Mutating an antibody Fv against 3-deoxy-D-manno-octulosonic acid transferase

The target is 3-deoxy-D-manno-octulosonic acid transferase from Actinomycetes, possibly just one domain of it.

Target sequence: MTDVVDSDELLRRIQRARACAHEELLAWRARSADLARSDTERADDARDARTRGLAYEAVLKVLDEIVTPGRSAGAR

Starting Fv, with heavy (HC) and light (LC) chains each numbered sequentially: VH: QVQLQESGPGLVAPSQSLSITCTVSGFSLTKYAANWVRQPPGKGLEWLGMINRSGVTLYNSALKSRLSISKDNSKSQVFLKMNSLHTDDTARYYCARLANSPPVYWGQGTTVTVSS VL: DIVLTQSPASLSASVGETVTITCRASGNVGKEFAWYQQKQGKSPQLLVYYASYLADGVPSRFSGSGSGTQYSLKINSLQPDDFGSYYCQHLGSTITFGGGTKLEIK

Co-folded model of the target and the binder:
Amino acid sequence: MTDVVDSDELLRRIQRARACAHEELLAWRARSADLARSDTERADDARDARTRGLAYEAVLKVLDEIVTPGRSAGAR
Amino acid sequence: QVQLQESGPGLVAPSQSLSITCTVSGFSLTKYAANWVRQPPGKGLEWLGMINRSGVTLYNSALKSRLSISKDNSKSQVFLKMNSLHTDDTARYYCARLANSPPVYWGQGTTVTVSS
Amino acid sequence: DIVLTQSPASLSASVGETVTITCRASGNVGKEFAWYQQKQGKSPQLLVYYASYLADGVPSRFSGSGSGTQYSLKINSLQPDDFGSYYCQHLGSTITFGGGTKLEIK
Repeated sequence: MTDVVDSDELLRRIQRARACAHEELLAWRARSADLARSDTERADDARDARTRGLAYEAVLKVLDEIVTPGRSAGAR
Repeated sequence: QVQLQESGPGLVAPSQSLSITCTVSGFSLTKYAANWVRQPPGKGLEWLGMINRSGVTLYNSALKSRLSISKDNSKSQVFLKMNSLHTDDTARYYCARLANSPPVYWGQGTTVTVSS
Repeated sequence: DIVLTQSPASLSASVGETVTITCRASGNVGKEFAWYQQKQGKSPQLLVYYASYLADGVPSRFSGSGSGTQYSLKINSLQPDDFGSYYCQHLGSTITFGGGTKLEIK
């Protein structure tokens, strides 16, 4: 059994990673918004949620650069 | 092989609460979000909400005030609770692992009827 | 929240025909867009993701296209197994489904 990953499997792995990052971004943005509407006594929690959202947004942007040229079948 | 299995009460009276358990296997709830979707008889799909791997929840805004999603990672279970039931909450309730890429997995769903 | 307006709500067609189902989004959804098939009595199954990629095992007679706010699912050479309901889906700040299209045999 070889460790070689073909291009189709690599694309699927990147797409799954992108999907996970997108789900996390959406969840942490929603939590950040909920905490912004509540009392400010949860300032550390609000900062943490915002920070996690920004991190996943950055990951998503990087993965979008990788996936964009290869999103369409036969694009290259 | 990934499986999701819903278990619910079948019949519930109006104004009471609905509780459904989704038991998952073949993947970890510490790595993937779980979603709830319902489908009234003869009607379309309605997303209810999700819980991410860290336990953060996101809800359908129209239903948010009545919904609570939680999980137990060690038991591989996701829970849906809906309060103040109406007869139009009658539906088939699914748990699912949804994404904008395969793989996507759905349970078989469980029917809940809200009737006097 | 994004609203998806799917049309037609129902469609009758014969085996061998080509049909197109459309979905209009209330805002730009980019590639965060998918299509599902649901056969009567069954759970939904993913057909198309990223607006245009076919899920594993989906026949090449299915194709998805679109960008921005306008999206389409095309089924060439309709087969008996293709009859059922179809849903568009946006995966954004929340998950939203279109109202569905029931595809019936003529």

Every structure and effect here is predicted, and none rests on a binding measurement.

We begin with HC S101R, in CDR-H3, and computed binding goes down sharply. In the starting design, our template for now, HC Ser101 rests against the target's Gln15. With arginine there, the model cannot place the antibody reliably. The target carries Arg16 and Arg18 nearby, so a long, positive side chain probably meets both crowding and repulsion.

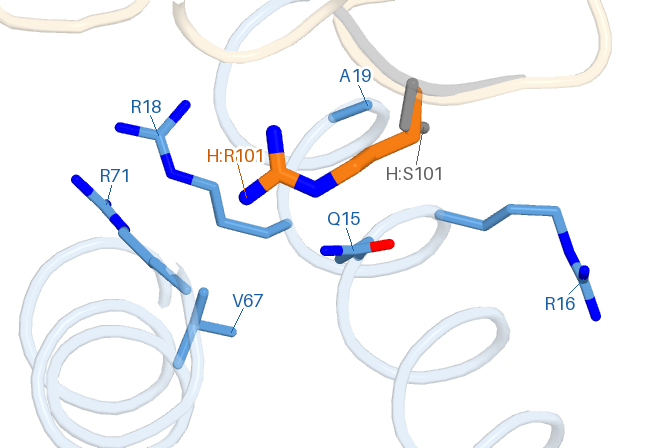
HC S101R laid onto the template's pose near target Gln15, Arg16 and Arg18, with the old side chain gray, the new one orange and target residues blue. Dashes in these pictures mark polar contacts in a single prediction; the description keeps to bonds found in a majority of the models.

Next, HC N52S in CDR-H2 outperforms the template in silico. HC Asn52 hydrogen bonds to the target's Glu24 and leans on Glu24 and Ala27. Serine keeps only the hydrogen bond, but its neighbors adjust. HC Arg53 trades its salt bridge with Glu24 for a backbone hydrogen bond, and HC Ser54 now bonds to Glu24 through both backbone and side chain. The smaller residue seems to let the loop close around the carboxylate. This mutant becomes the template.

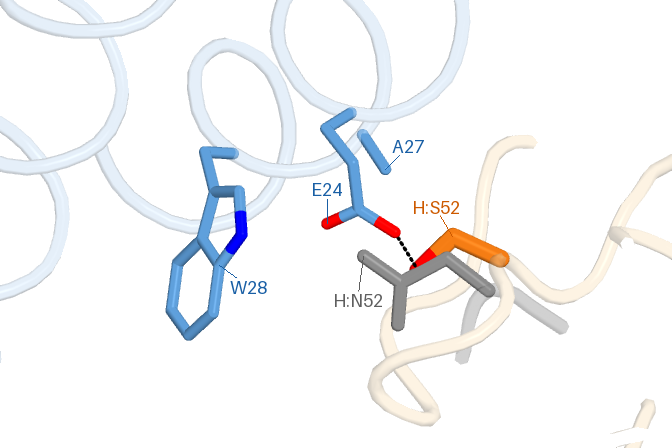
HC N52S beside target Glu24, Ala27 and Trp28.

LC S93T, in CDR-L3, leaves computed binding about where it is. Serine only grazes the target's Leu26, and threonine, despite its extra methyl group, does no more. We keep the serine.

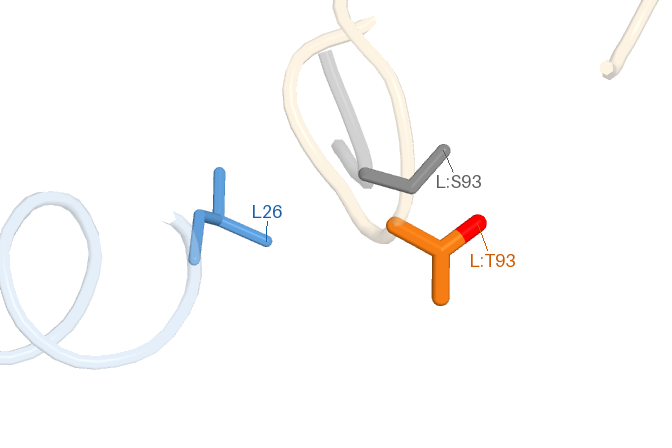
LC S93T with target Leu26.

Back in CDR-H2, HC R53I is expected to make little difference. Isoleucine preserves arginine's contact with the target's Glu24 and adds one with Cys20, while HC Tyr32 settles against the target's Arg16. The backbone hydrogen bond to Glu24 survives, which may explain why such different side chains serve equally well. The template stands.

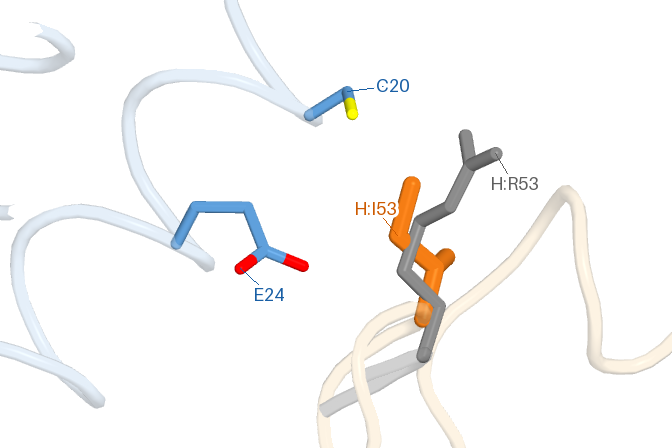
HC R53I next to target Cys20 and Glu24.

HC S101V performs on a par with the template in silico. Valine touches the target's Gln15, as serine does, and also reaches Arg16. There is evidently room for a small branched side chain, but the added contact brings no clear gain, and we leave it behind.

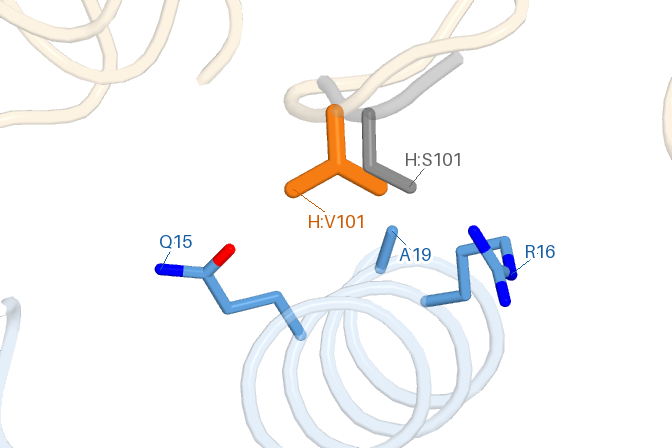
HC S101V among target Gln15, Arg16 and Ala19.

Now take LC E32K together with LC S93N, a pair expected to hurt badly. In the template, LC Glu32 of CDR-L1 forms a salt bridge with the target's Arg18 and hydrogen bonds to His22, while LC Ser93 just skims Leu26. The mutant yields no trustworthy docking position. Putting a positive charge opposite Arg18 is the likelier cause, although neither mutation is tested alone. We drop both.

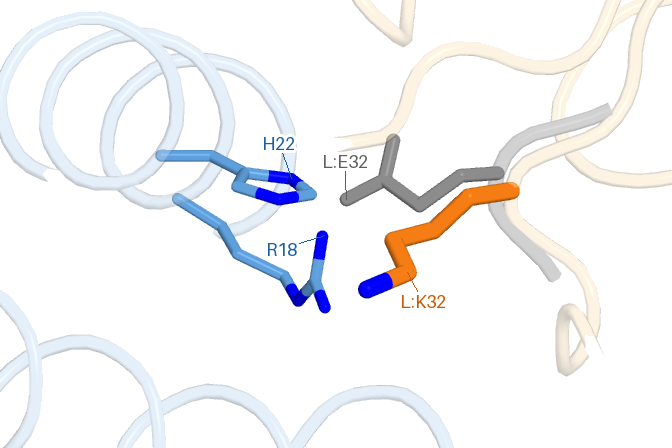
LC E32K laid onto the template's pose, with target Arg18 and His22.

With another pair, HC S101D and LC G92Y, computed binding goes up. HC Asp101 extends serine's contact with the target's Gln15 to Arg16 and Ala19, and HC Tyr32 also comes to lie against Arg16. In CDR-L3, LC Gly92 hardly meets the target's His22 and Leu26, whereas LC Tyr92 makes a backbone hydrogen bond to His22.

An acid plausibly suits this arginine-rich stretch, where arginine fares poorly and valine changes little. Tyrosine, for its part, may steady a backbone that glycine leaves flexible. We cannot divide the credit, and both mutations enter the template.

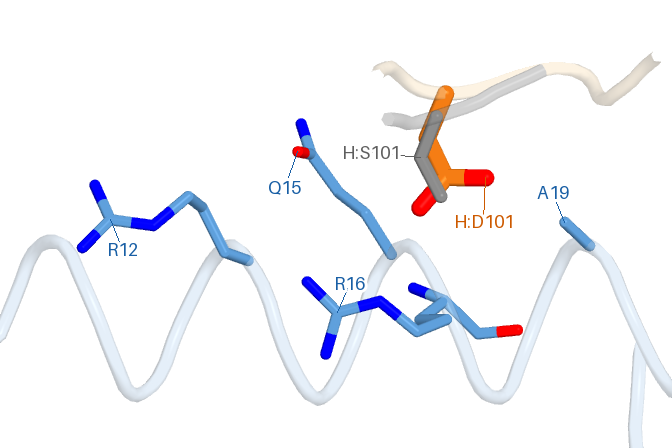
HC S101D with target Arg12, Gln15, Arg16 and Ala19.

HC Y32H, in CDR-H1, underperforms in silico. Histidine still lies against the target's Arg16, as tyrosine does, but things change in CDR-H3. HC Asp101 loses its contacts with Gln15 and Arg16 and sits near the target's Glu23, a like charge, while HC Asn100 gains a hydrogen bond to Glu23. Perhaps the larger ring helps hold that loop in place. Tyrosine stays.

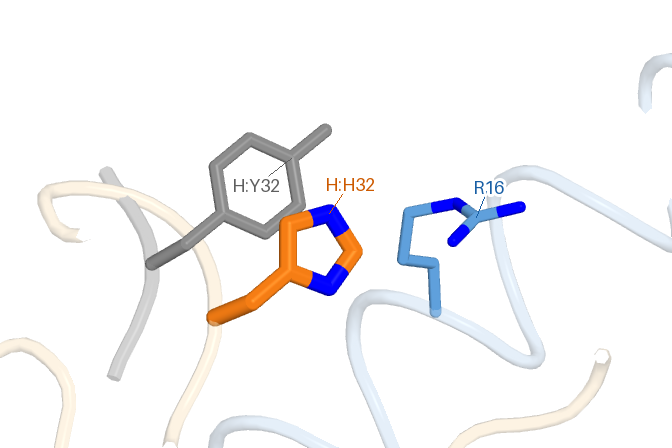
HC Y32H against target Arg16.

For LC K31D, in CDR-L1, computed binding holds roughly steady. Lysine makes only glancing contact with Arg71, in a target loop, and aspartate forms a salt bridge with it. Why no gain? An exposed ion pair may do little more than repay the cost of shedding water. We do not carry it forward.

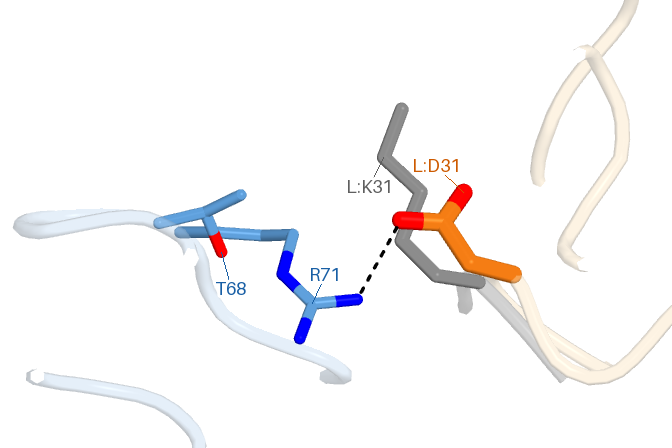
LC K31D near target Thr68 and Arg71.

LC S93T returns, now beside LC Tyr92, and again is expected neither to help nor to hurt. Both serine and threonine remain at the fringe of the target's Leu26, so the template is unchanged.

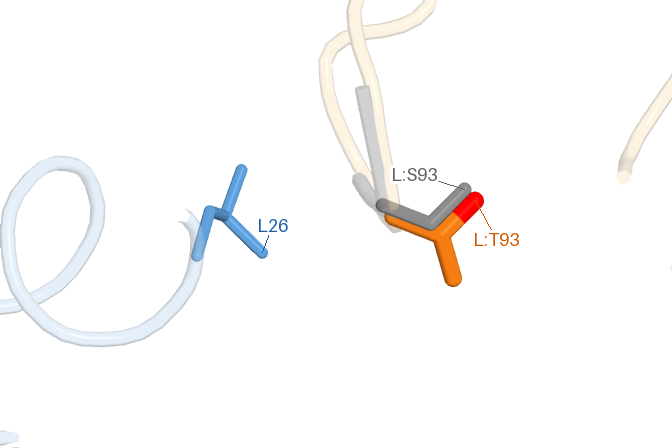
LC S93T in the updated template, with target Leu26.

LC G30R, in CDR-L1, also comes out level in silico. Neither glycine nor arginine makes a lasting contact with the target, so the added charge presumably stays in solvent. We retain glycine.

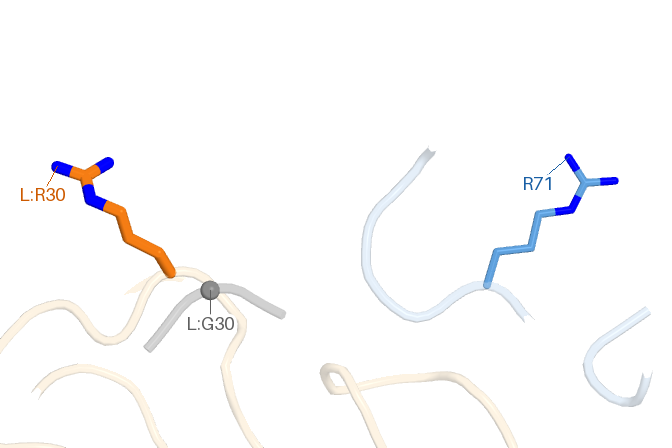
LC G30R and target Arg71.

LC I95F, in CDR-L3, is expected to help. Isoleucine has no persistent contact with the target, but phenylalanine reaches Leu26 and lies against it. The backbone hydrogen bond from LC Leu91 to the target's His22 is lost along the way. Covering a hydrophobic side chain with an aromatic ring apparently outweighs that loss, and we adopt this mutant as the template.

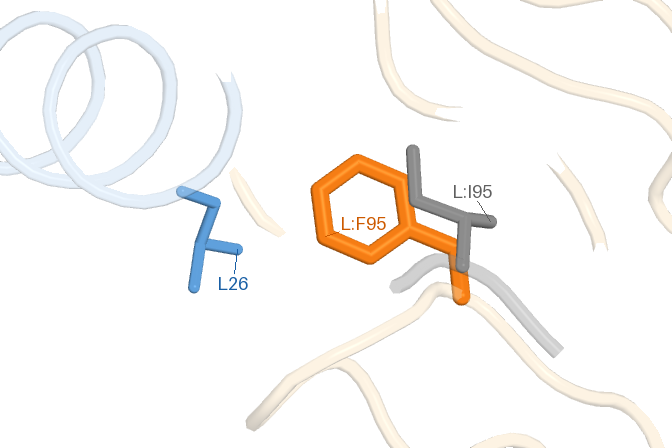
LC I95F with target Leu26.

With HC S52K, computed binding goes down steeply. HC Ser52 hydrogen bonds to the target's Glu24, and you might think lysine would turn that into a salt bridge. Instead, the model finds no dependable arrangement for the complex. Since serine also outperforms asparagine here in silico, size probably matters more than complementary charge. We keep serine.

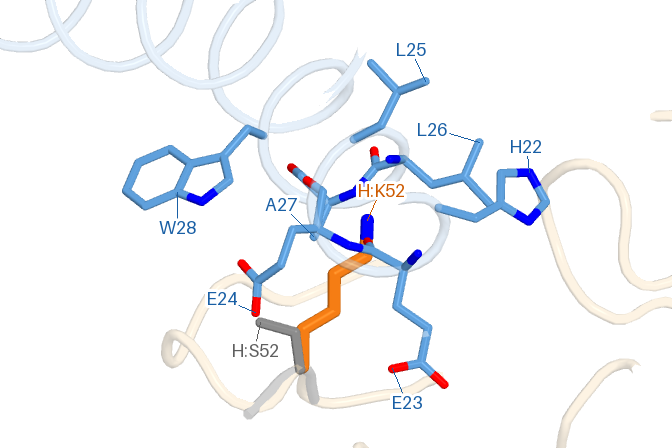
HC S52K laid onto the template's pose, beside the target stretch from His22 to Trp28.

Two positions along, HC S54A has no clear effect on computed binding. Alanine gives up serine's side-chain hydrogen bond to the target's Glu24 but keeps the backbone one. The hydroxyl therefore looks dispensable, though removing it offers nothing, and the template stands.

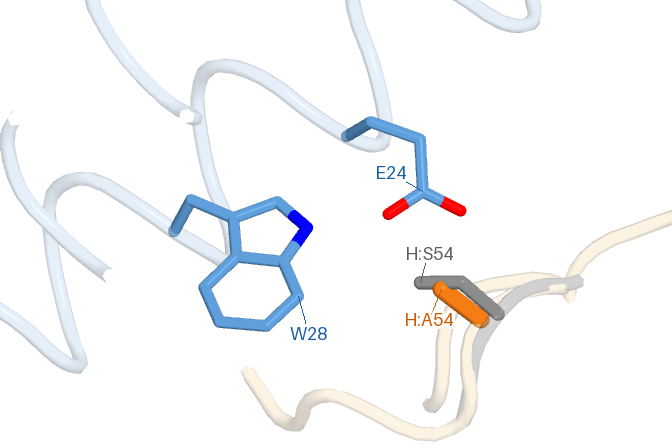
HC S54A with target Glu24 and Trp28.

HC A33G, in CDR-H1, underperforms by a wide margin in silico. Alanine sits against the target's Glu23. Glycine makes a backbone hydrogen bond to it instead, and the antibody shifts on the target. HC Met50 moves from Glu23 to Ala27, and HC Arg53 gains contact and a salt bridge with Glu24. Meanwhile HC Tyr32 leaves Arg16, and HC Ser52 loses its hydrogen bond to Glu24. That one methyl group seems to help seat the antibody, and the new contacts do not make up for its loss. Alanine stays.

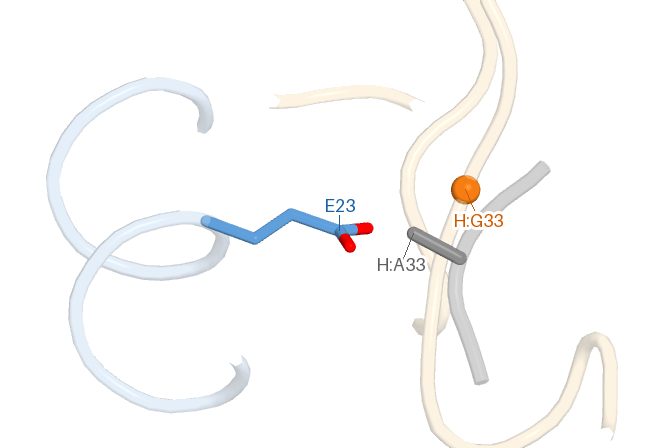
HC A33G at target Glu23.

LC S52D, in CDR-L2, leaves computed binding essentially unchanged. Neither serine nor aspartate engages the target consistently, so the new charge has no apparent partner. We do not keep it.

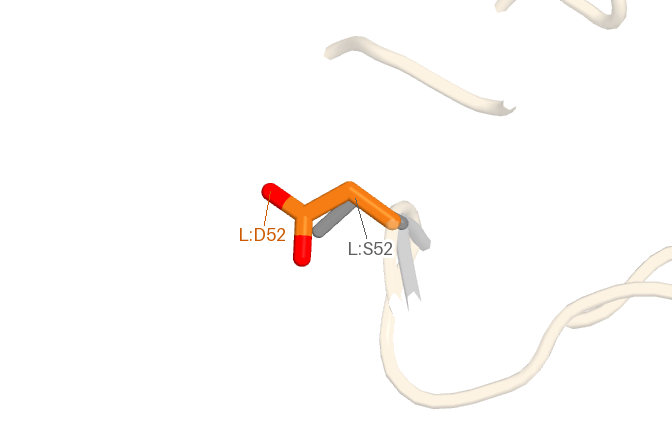
LC S52D, with no target residue close enough to be drawn.

The best design overall is therefore the template carrying HC N52S, HC S101D, LC G92Y and LC I95F. It far outperforms the starting Fv in silico, and its interface is predicted with confidence.

Final sequence: VH: QVQLQESGPGLVAPSQSLSITCTVSGFSLTKYAANWVRQPPGKGLEWLGMISRSGVTLYNSALKSRLSISKDNSKSQVFLKMNSLHTDDTARYYCARLANDPPVYWGQGTTVTVSS VL: DIVLTQSPASLSASVGETVTITCRASGNVGKEFAWYQQKQGKSPQLLVYYASYLADGVPSRFSGSGSGTQYSLKINSLQPDDFGSYYCQHLYSTFTFGGGTKLEIK

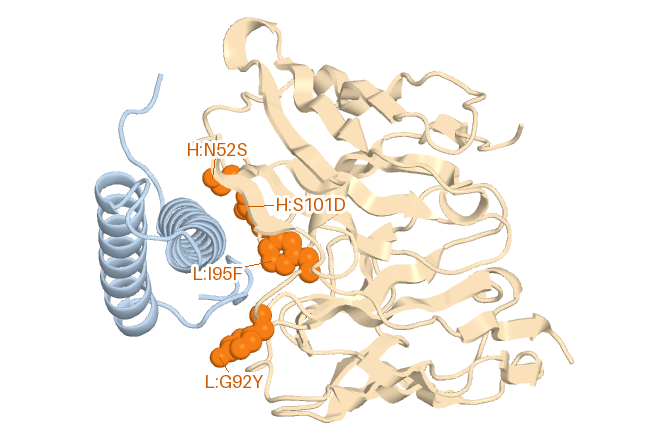
The whole final complex, with the target pale blue, the binder pale orange and the side chains that differ from the start as orange spheres.

So what does this target want from a binder? The predictions favor a close fit against its helical residues, especially Glu23 and Glu24. That means a small hydrogen-bonding residue, serine, at HC 52, with the neighboring backbone also bonding to Glu24, and the alanine methyl at HC 33 against Glu23. The side chains at HC 53 and HC 54 look more forgiving.

Around the target's arginines, the predictions favor tyrosine over histidine at HC 32, and acids at HC 101 and LC 32. In the final model HC Asp101 forms a salt bridge with Arg16, though it also lies near Glu23, and LC Glu32 pairs with Arg18. CDR-L3 does best with phenylalanine at LC 95 covering Leu26, and tyrosine at LC 92 with its backbone bonded to His22. Remember that LC Tyr92 and HC Asp101 are tested only together, and LC Glu32 is replaced only in a double mutant. HC Val56 against Ala27, Trp28 and Arg31, and the salt bridge from HC Lys64 to Asp34, persist from the start but remain untested.

The predictions argue against long, positive side chains at HC 52, HC 101 and probably LC 32, and against glycine at HC 33. The mutations tried at the margins, LC 30, 31, 52 and 93, bring no computed gain, even when one creates a salt bridge.